# Nanobody Recognition of KdsC: Mutations Across the Interface

The target is 3-deoxy-D-manno-octulosonate 8-phosphate phosphatase, KdsC, from Gammaproteobacteria.

Target sequence: MRPPVSLRDRAAGIRLLALDADGVLTDGRIFIADASRSEWTTGFSVRDGYGIRAAMRVGIEVAVISGRDSYGLRLRLSELGIRHFSLRCRDKQAALSSLLGELALRPDQAAFVGDDVVDLPAMRLAGLAVAVADAHTEVRDEADWVTSLPGGHGAVREVCDFMLAAQS

Starting nanobody, numbered sequentially like the target: EVQLQASGGGLVQPGGSLRLSCAASGITLSKYGLSWYRQAPGKQREVVATIIKRGITSYQDSVEGRFTISRDMAKNTVYLQMNSLKPEDTAVYFCNAERLYGKLTEYWGQGTQVTVSS

Structure prediction before any mutation:
């Protein structure tokens, strides 16, 4: 997918890709086992993993900002080599702002990929705001771009490919 | 039927100003990224100014500080205010609306001529 010209300059300047986890890296479904288990199971897209690794190889920082904390998410972050994350996050805008300061980056150098209304403050801060295809209507309406694929099914790969195309 | 109607071009002396307008029908501009392009004789069409859906603007280096893109949602119109015009700004100017909402959707206006000459 080629980047739209109206977003090309913005996408070319991105140095931080910040991602929600539930509904973005995952499809937002939680599989609940019997009472003997203390955490929930979710699924991740291998296509998204490829895109994330490709973005990191060209020097784009990748971060995950999630309202949840789970063993599966931590394992996926470790497997992908993602070193920047904020889990159990109640204020995603503050988390994104703090990370930008840590990395010496401006908000216009960040992209945020979200799916629900809790993501809107962080999306408004970011220089590139992306909604996954199955995001809440309000989130899709405010985003600069809405992916063709839903969360957990290649949406993040789409975003990575878009940014890499704009920076090539 | 979608139409983008660009107007406001003309002949102006160096240092002068013009305001281009692009009125849309058949679409709501607030859902689109909006751009002005220009094409000088014998040259490729190039993007001059862009305002994305959220209102963040960007400009070609050669026009930054002199041109301002803006929009009026009530009038469903995008503008290009062009100040301190130079002969090298002479071109046909086109407005463009694009939206990436699963698919790329794109509309073009017809050009309006801007000529900067003494």

The structures and binding effects below are all computed, best read as reasonable guesses from a structure prediction model; none has been measured.

## CDR2 and the neighboring CDR1 position

Step 1 is T50L, at the start of the binder's CDR2. T50L appears inconsequential for predicted binding, and the incumbent stays. Thr50 packs against target Ser6, whereas Leu50 shifts to target Pro4 as the whole pose moves. Binder Tyr37 and Val47 give up target Val5, while Val47 and Ser58 gain Pro4. Arg54 loses a hydrogen bond to the backbone of Ala126 but packs against Glu142. The likely reading is that these gains and losses roughly cancel.

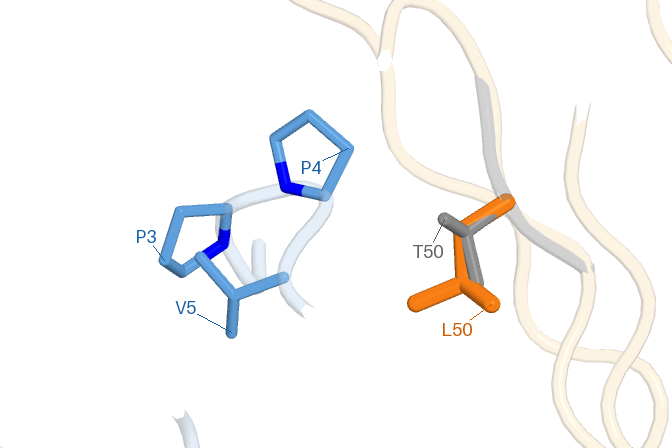
Close-up of T50L, with the old side chain gray, the new one orange and target residues Pro3, Pro4 and Val5 blue; the old binder is laid onto the new pose. In every panel, a dashed line is a polar contact in that particular model; the text goes by what most predictions agree on, which may be fewer bonds.

Step 2 is S35Y, in CDR1. For the S35Y variant, predicted affinity for the target falls relative to the incumbent, which is kept. Ser35 makes only slight contact with target Ser6; Tyr35 packs firmly against it. The pose shifts, however: Tyr37 and Val47 leave Val5, and Thr50 leaves Ser6, with new packing on Pro4 from Val47 and Ser58. Probably the bulky ring displaces neighbors that were already well placed.

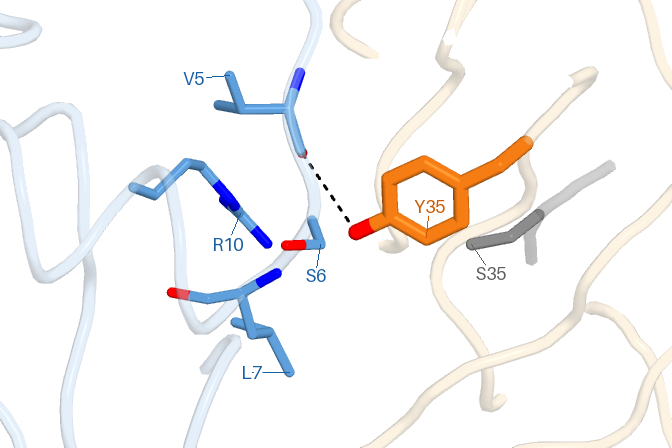
Close-up of S35Y, with target residues Val5, Ser6, Leu7 and Arg10.

## The CDR3 tyrosine and the CDR2 arginine

Step 3 is Y101F, in CDR3, a change that removes a single hydroxyl. If the binder takes on Y101F, its engagement with the target will likely be impaired, so the incumbent remains. Tyr101 hydrogen-bonds to target Arg140 and packs against both Arg140 and Val146. Phe101 keeps only Val146. Elsewhere the shifted pose costs Tyr37 its packing on Val5, Thr50 its packing on Ser6 and Glu98 its packing on Pro4, though Glu98 gains a hydrogen bond to the backbone of Leu7. The lost polar contact with Arg140 plausibly matters, since phenylalanine cannot replace it.

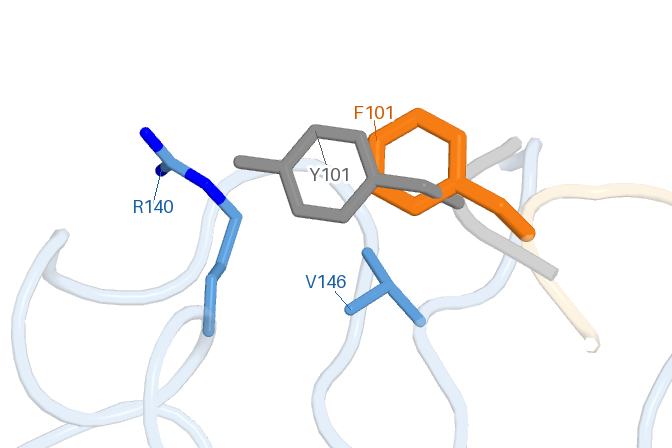
Close-up of Y101F, with target residues Arg140 and Val146.

Step 4 is S58P, near the end of CDR2. What S58P does, basically, is reduce predicted binding by a large margin, and the incumbent stands. Ser58 has only a light contact with target Asp9, and with Pro58 the model finds no trustworthy placement for the binder. So little contact is at stake that the cause may lie in the backbone, which proline stiffens.

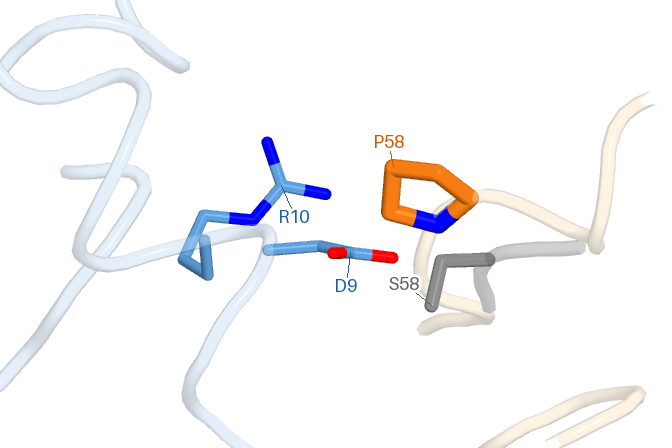
Close-up of S58P, with target residues Asp9 and Arg10; the variant is laid onto the earlier design's pose.

Step 5 combines R54I in CDR2 with Y101F in CDR3. Regarding the target, the R54I and Y101F variant is predicted to be a far worse binder than the incumbent, which is retained. Arg54 hydrogen-bonds to the backbone of target Met123, Arg124, Ala126 and Gly127, and forms a salt bridge with Asp144. Isoleucine can do neither, and the model no longer docks the binder with any certainty. Y101F alone is already predicted to be harmful, though less so; the pair does not show how much of the drop belongs to R54I.

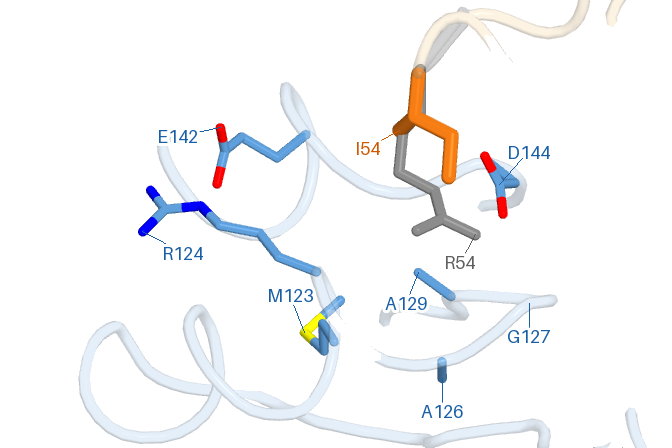
Close-up of R54I, with target residues including Met123, Arg124, Ala126, Gly127 and Asp144; the variant is laid onto the earlier design's pose.

Step 6 combines I52S in CDR2 with G102A in CDR3. Predicted binding by the I52S and G102A variant surpasses that of the incumbent, and both mutations are carried forward. Ile52 only grazes target Ser6, Leu7 and Asp144; Ser52 only grazes Ser6 and Arg10. Residue 102 keeps its backbone-to-backbone hydrogen bond with target Val146, and Thr50 gains packing on Val5. These small changes do not really explain the gain, nor do they show which mutation supplies it.

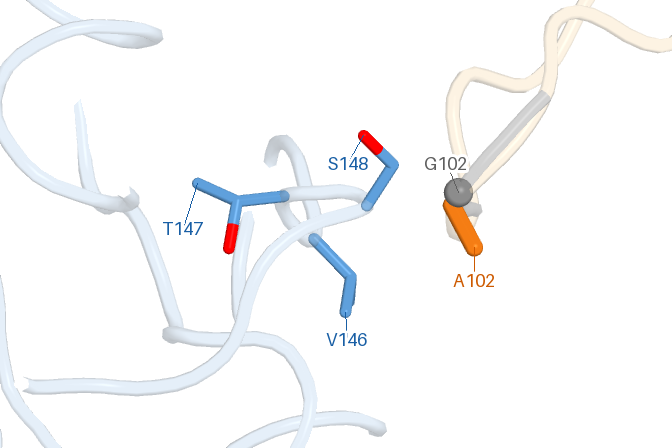
Close-up of G102A, with target residues Val146, Thr147 and Ser148.

## Charge and bulk across the three loops

Step 7 is Y101D, back at the CDR3 tyrosine. Y101D appears strongly detrimental to predicted binding, and the incumbent holds. The modelled contacts of Tyr101 with target Arg140 and Val146 give way to no reliable pose at all. Aspartate could in principle attract Arg140, but it is small and charged, with no ring to lay against Val146. Opposite charge alone seems a poor substitute for tyrosine here.

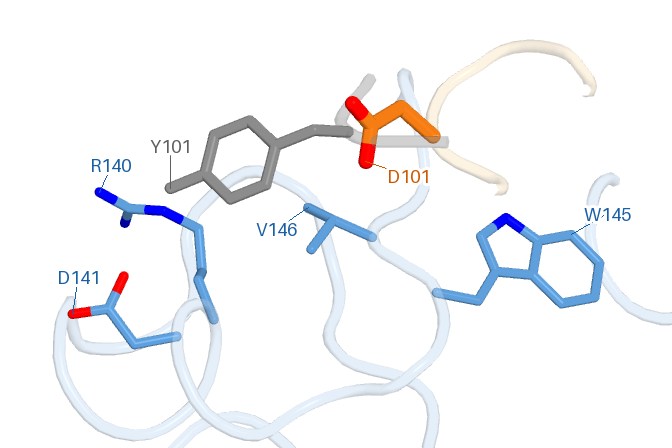
Close-up of Y101D, with target residues Arg140, Asp141, Trp145 and Val146.

Step 8 combines E98W and L100D, both in CDR3. For the E98W and L100D variant, predicted affinity for the target falls far below the incumbent's, and neither mutation is kept. Glu98 packs on target Pro4 and hydrogen-bonds to the backbone of Val5 and Ser6; Leu100 packs on Met1, Pro4, Trp145 and Phe162, and its backbone bonds with that of Val146. The model loses the binding pose. A charged aspartate probably suits that greasy surroundings badly, and tryptophan lacks glutamate's acid group, but the two effects cannot be separated.

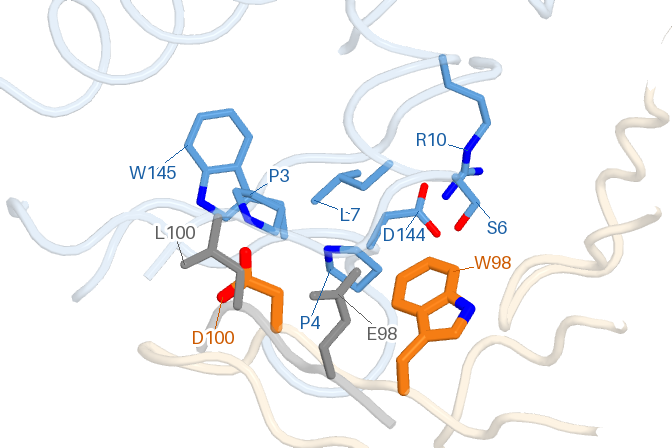
Close-up of L100D and E98W, with target residues including Pro4, Ser6 and Trp145.

Step 9 is R54V, in CDR2. If the binder takes on R54V, its engagement with the target will likely be severely impaired; the incumbent is unchanged. Arg54 here reaches the backbone of target Arg124, Ala126 and Gly127 and pairs with Asp144, despite sitting close to the like charge of Arg10. Val54 leaves no dependable pose. This time the arginine is replaced on its own, so the predicted loss belongs to this position, probably because valine offers neither charge nor hydrogen bonds.

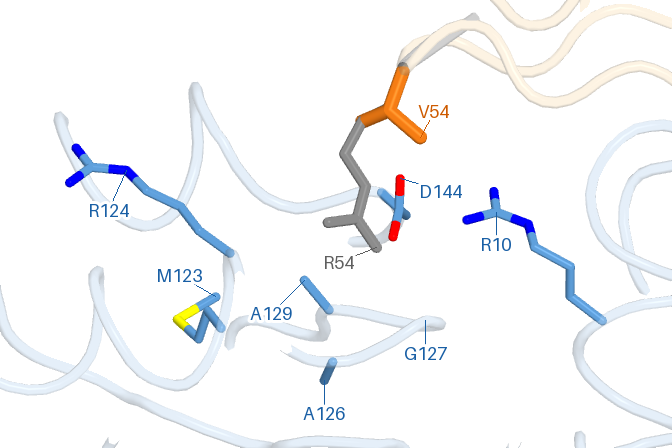
Close-up of R54V, with target residues including Arg10, Arg124, Ala126, Gly127 and Asp144; the variant is laid onto the earlier design's pose.

Step 10 is G33K, in CDR1. What G33K does, basically, is sharply reduce predicted binding, leaving the incumbent in place. Gly33 just touches target Ser6, and no convincing complex is modelled with Lys33. A long, charged side chain likely has little room where glycine sits so near the target.

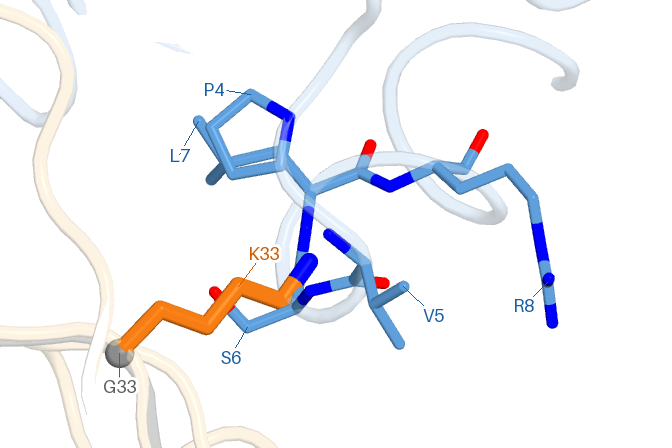
Close-up of G33K, with target residues including Pro4, Val5, Ser6 and Leu7.

## The CDR2 tip and the CDR3 contacts

Step 11 is I56F, in CDR2. Regarding the target, the I56F variant is predicted to be a better binder than the incumbent, and it replaces it. Ile56 packs on target Arg10; Phe56 does the same and also reaches Gly127. Arg54 is no longer modelled uncomfortably close to Arg10. A plausible reason is that an aromatic ring offers Arg10 a broader, more favorable surface than isoleucine does.

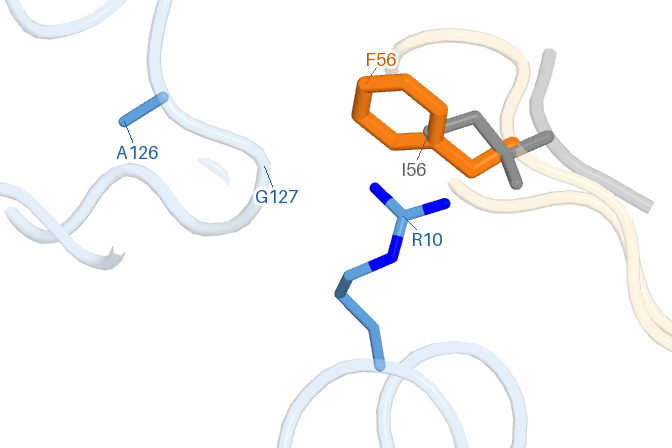
Close-up of I56F, with target residues Arg10, Ala126 and Gly127.

Step 12 combines R54L in CDR2 with E98M in CDR3. Predicted binding by the R54L and E98M variant trails that of the incumbent by a wide margin, so neither is adopted. Arg54 holds the backbone of target Met123, Arg124, Ala126 and Gly127 and pairs with Asp144; Glu98 forms a salt bridge with Arg2, packs on Pro4 and Val5, and hydrogen-bonds to the backbone of Val5. The replacements are both uncharged, and the model cannot place the binder securely. The loss of R54V on its own makes R54L a likely contributor, but the share of E98M stays unknown.

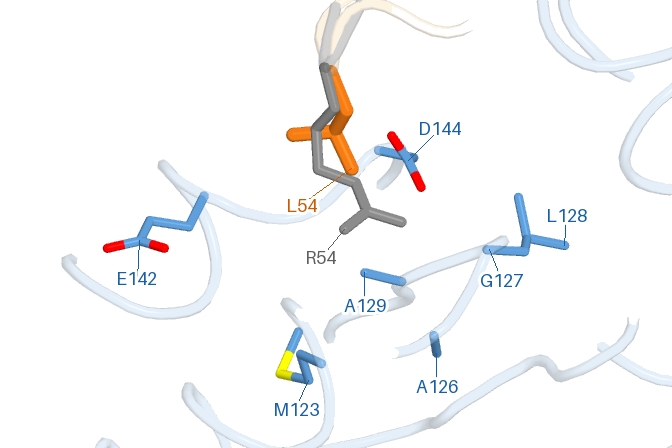
Close-up of R54L, with target residues including Met123, Ala126, Gly127 and Asp144; the variant is laid onto the earlier design's pose.

Step 13 is K53H, in CDR2. K53H appears detrimental to predicted binding, and the incumbent persists. Lys53 hydrogen-bonds to the backbone of target Asp141 and Ala143. His53 instead bonds to the backbone of Glu142 and packs on Asp144, while Phe56 loses Gly127. Histidine is shorter and usually uncharged, which probably suits this acidic stretch less well.

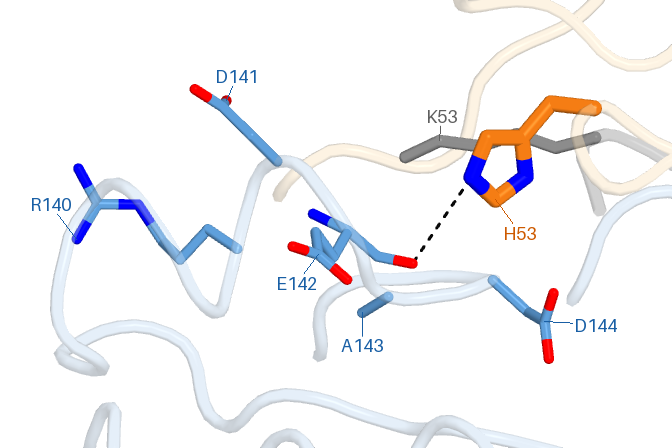
Close-up of K53H, with target residues including Asp141, Glu142, Ala143 and Asp144.

Step 14 combines S35Y in CDR1 with A102L in CDR3. For the S35Y and A102L variant, predicted affinity for the target falls far below the incumbent's, which stays. Ser35 lightly touches target Val5 and Ser6, and Ala102 shares a backbone hydrogen bond with Val146; the double variant yields no firm pose. Both mutations add bulk at close quarters, a likely source of trouble. S35Y alone is predicted to be harmful in the earlier background, but the part played by A102L is not isolated.

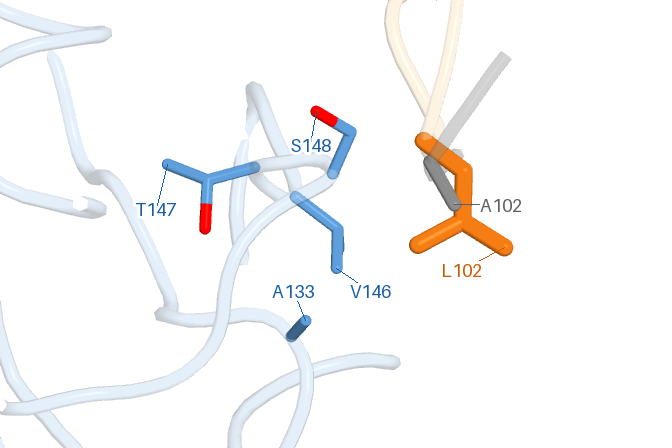
Close-up of A102L, with target residues Ala133, Val146, Thr147 and Ser148.

Step 15 is Y101I, in CDR3. If the binder takes on Y101I, its engagement with the target will likely be badly impaired, and the incumbent is kept. Ile101 still packs on target Val146 but loses both the hydrogen bond and the packing with Arg140. Phe101 showed the same pattern with a smaller predicted loss, so the aromatic ring itself probably has value beyond the hydroxyl.

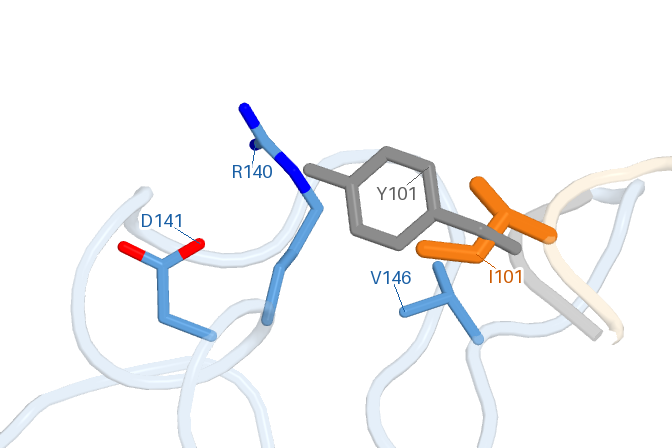
Close-up of Y101I, with target residues Arg140, Asp141 and Val146.

Step 16 is L100F, in CDR3. What L100F does, basically, is reduce predicted binding, and the incumbent continues. Phe100 retains packing on target Pro4 and Trp145 and the backbone hydrogen bond with Val146, but loses Met1; nearby, Leu104 loses its packing on Arg2. The larger, flatter ring is presumably a poorer fit than leucine, even though both are hydrophobic.

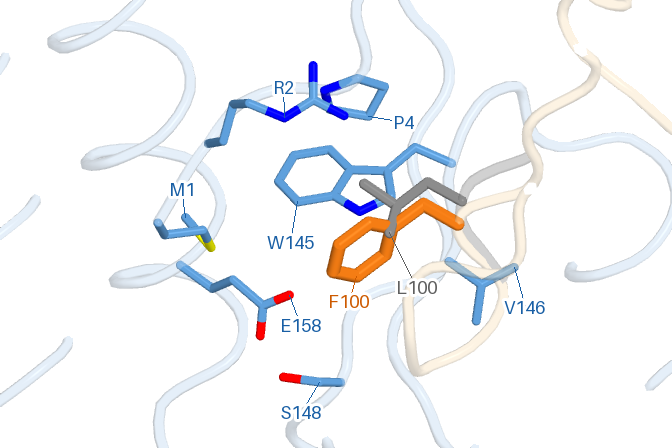
Close-up of L100F, with target residues including Met1, Pro4, Trp145 and Val146.

Step 17 is A102G, in CDR3. Regarding the target, the A102G variant is predicted to be a better binder than the incumbent, and it takes over. Gly102 keeps the backbone hydrogen bond with target Val146, and Phe56 even loses its packing on Gly127, so the contacts do not account for the gain. Glycine's extra flexibility may help.

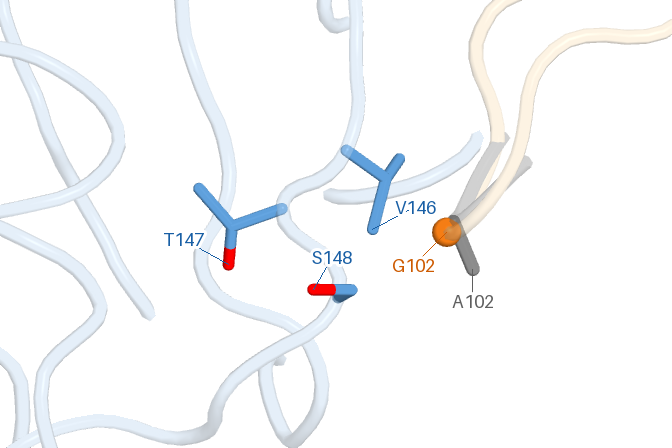
Close-up of A102G, with target residues Val146, Thr147 and Ser148.

## The resulting design

The design from step 17 is the overall best, and it is predicted to bind far better than the starting nanobody. With Gly102 restored, it differs from the start only by I52S and I56F.

Final sequence: EVQLQASGGGLVQPGGSLRLSCAASGITLSKYGLSWYRQAPGKQREVVATISKRGFTSYQDSVEGRFTISRDMAKNTVYLQMNSLKPEDTAVYFCNAERLYGKLTEYWGQGTQVTVSS

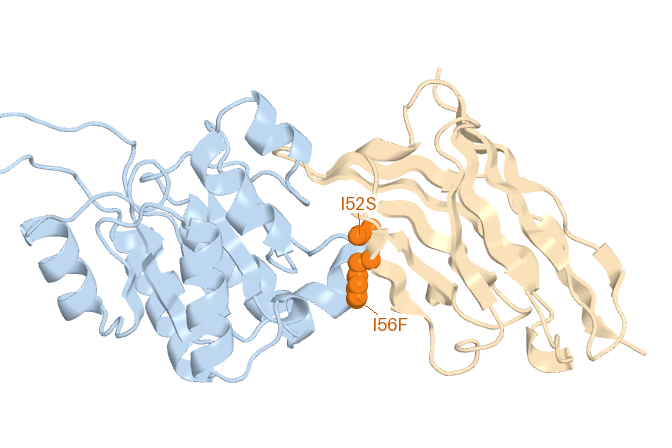
The whole final complex, with the target pale blue, the binder pale orange and the side chains that differ from the start shown as orange spheres.

## What this target wants from a binder

The predictions favor an arginine at binder position 54, where it can both pair with target Asp144 and bond to the backbone around Met123 to Gly127. Every hydrophobic replacement there coincides with a collapse, and valine does so alone. They also favor Lys53 over histidine beside the acidic stretch at 141 to 144, and an aromatic residue at 56 against Arg10.

In CDR3, Tyr101 serves best by combining a ring with a hydroxyl near Arg140 and Val146. Leu100 suits the hydrophobic patch of Met1, Pro4, Trp145 and Phe162 better than phenylalanine. Glu98 seems worth keeping for Arg2 and the backbone of Val5, though it was changed only alongside other mutations. Glycine is favored at 102, which also hints that serine at 52 supplied the gain in step 6.

Bulk is best avoided at CDR1 positions 33 and 35, as is proline at 58, where the final model has serine hydrogen-bonding to Asp9. Position 50 appears more forgiving, accepting threonine or leucine about equally.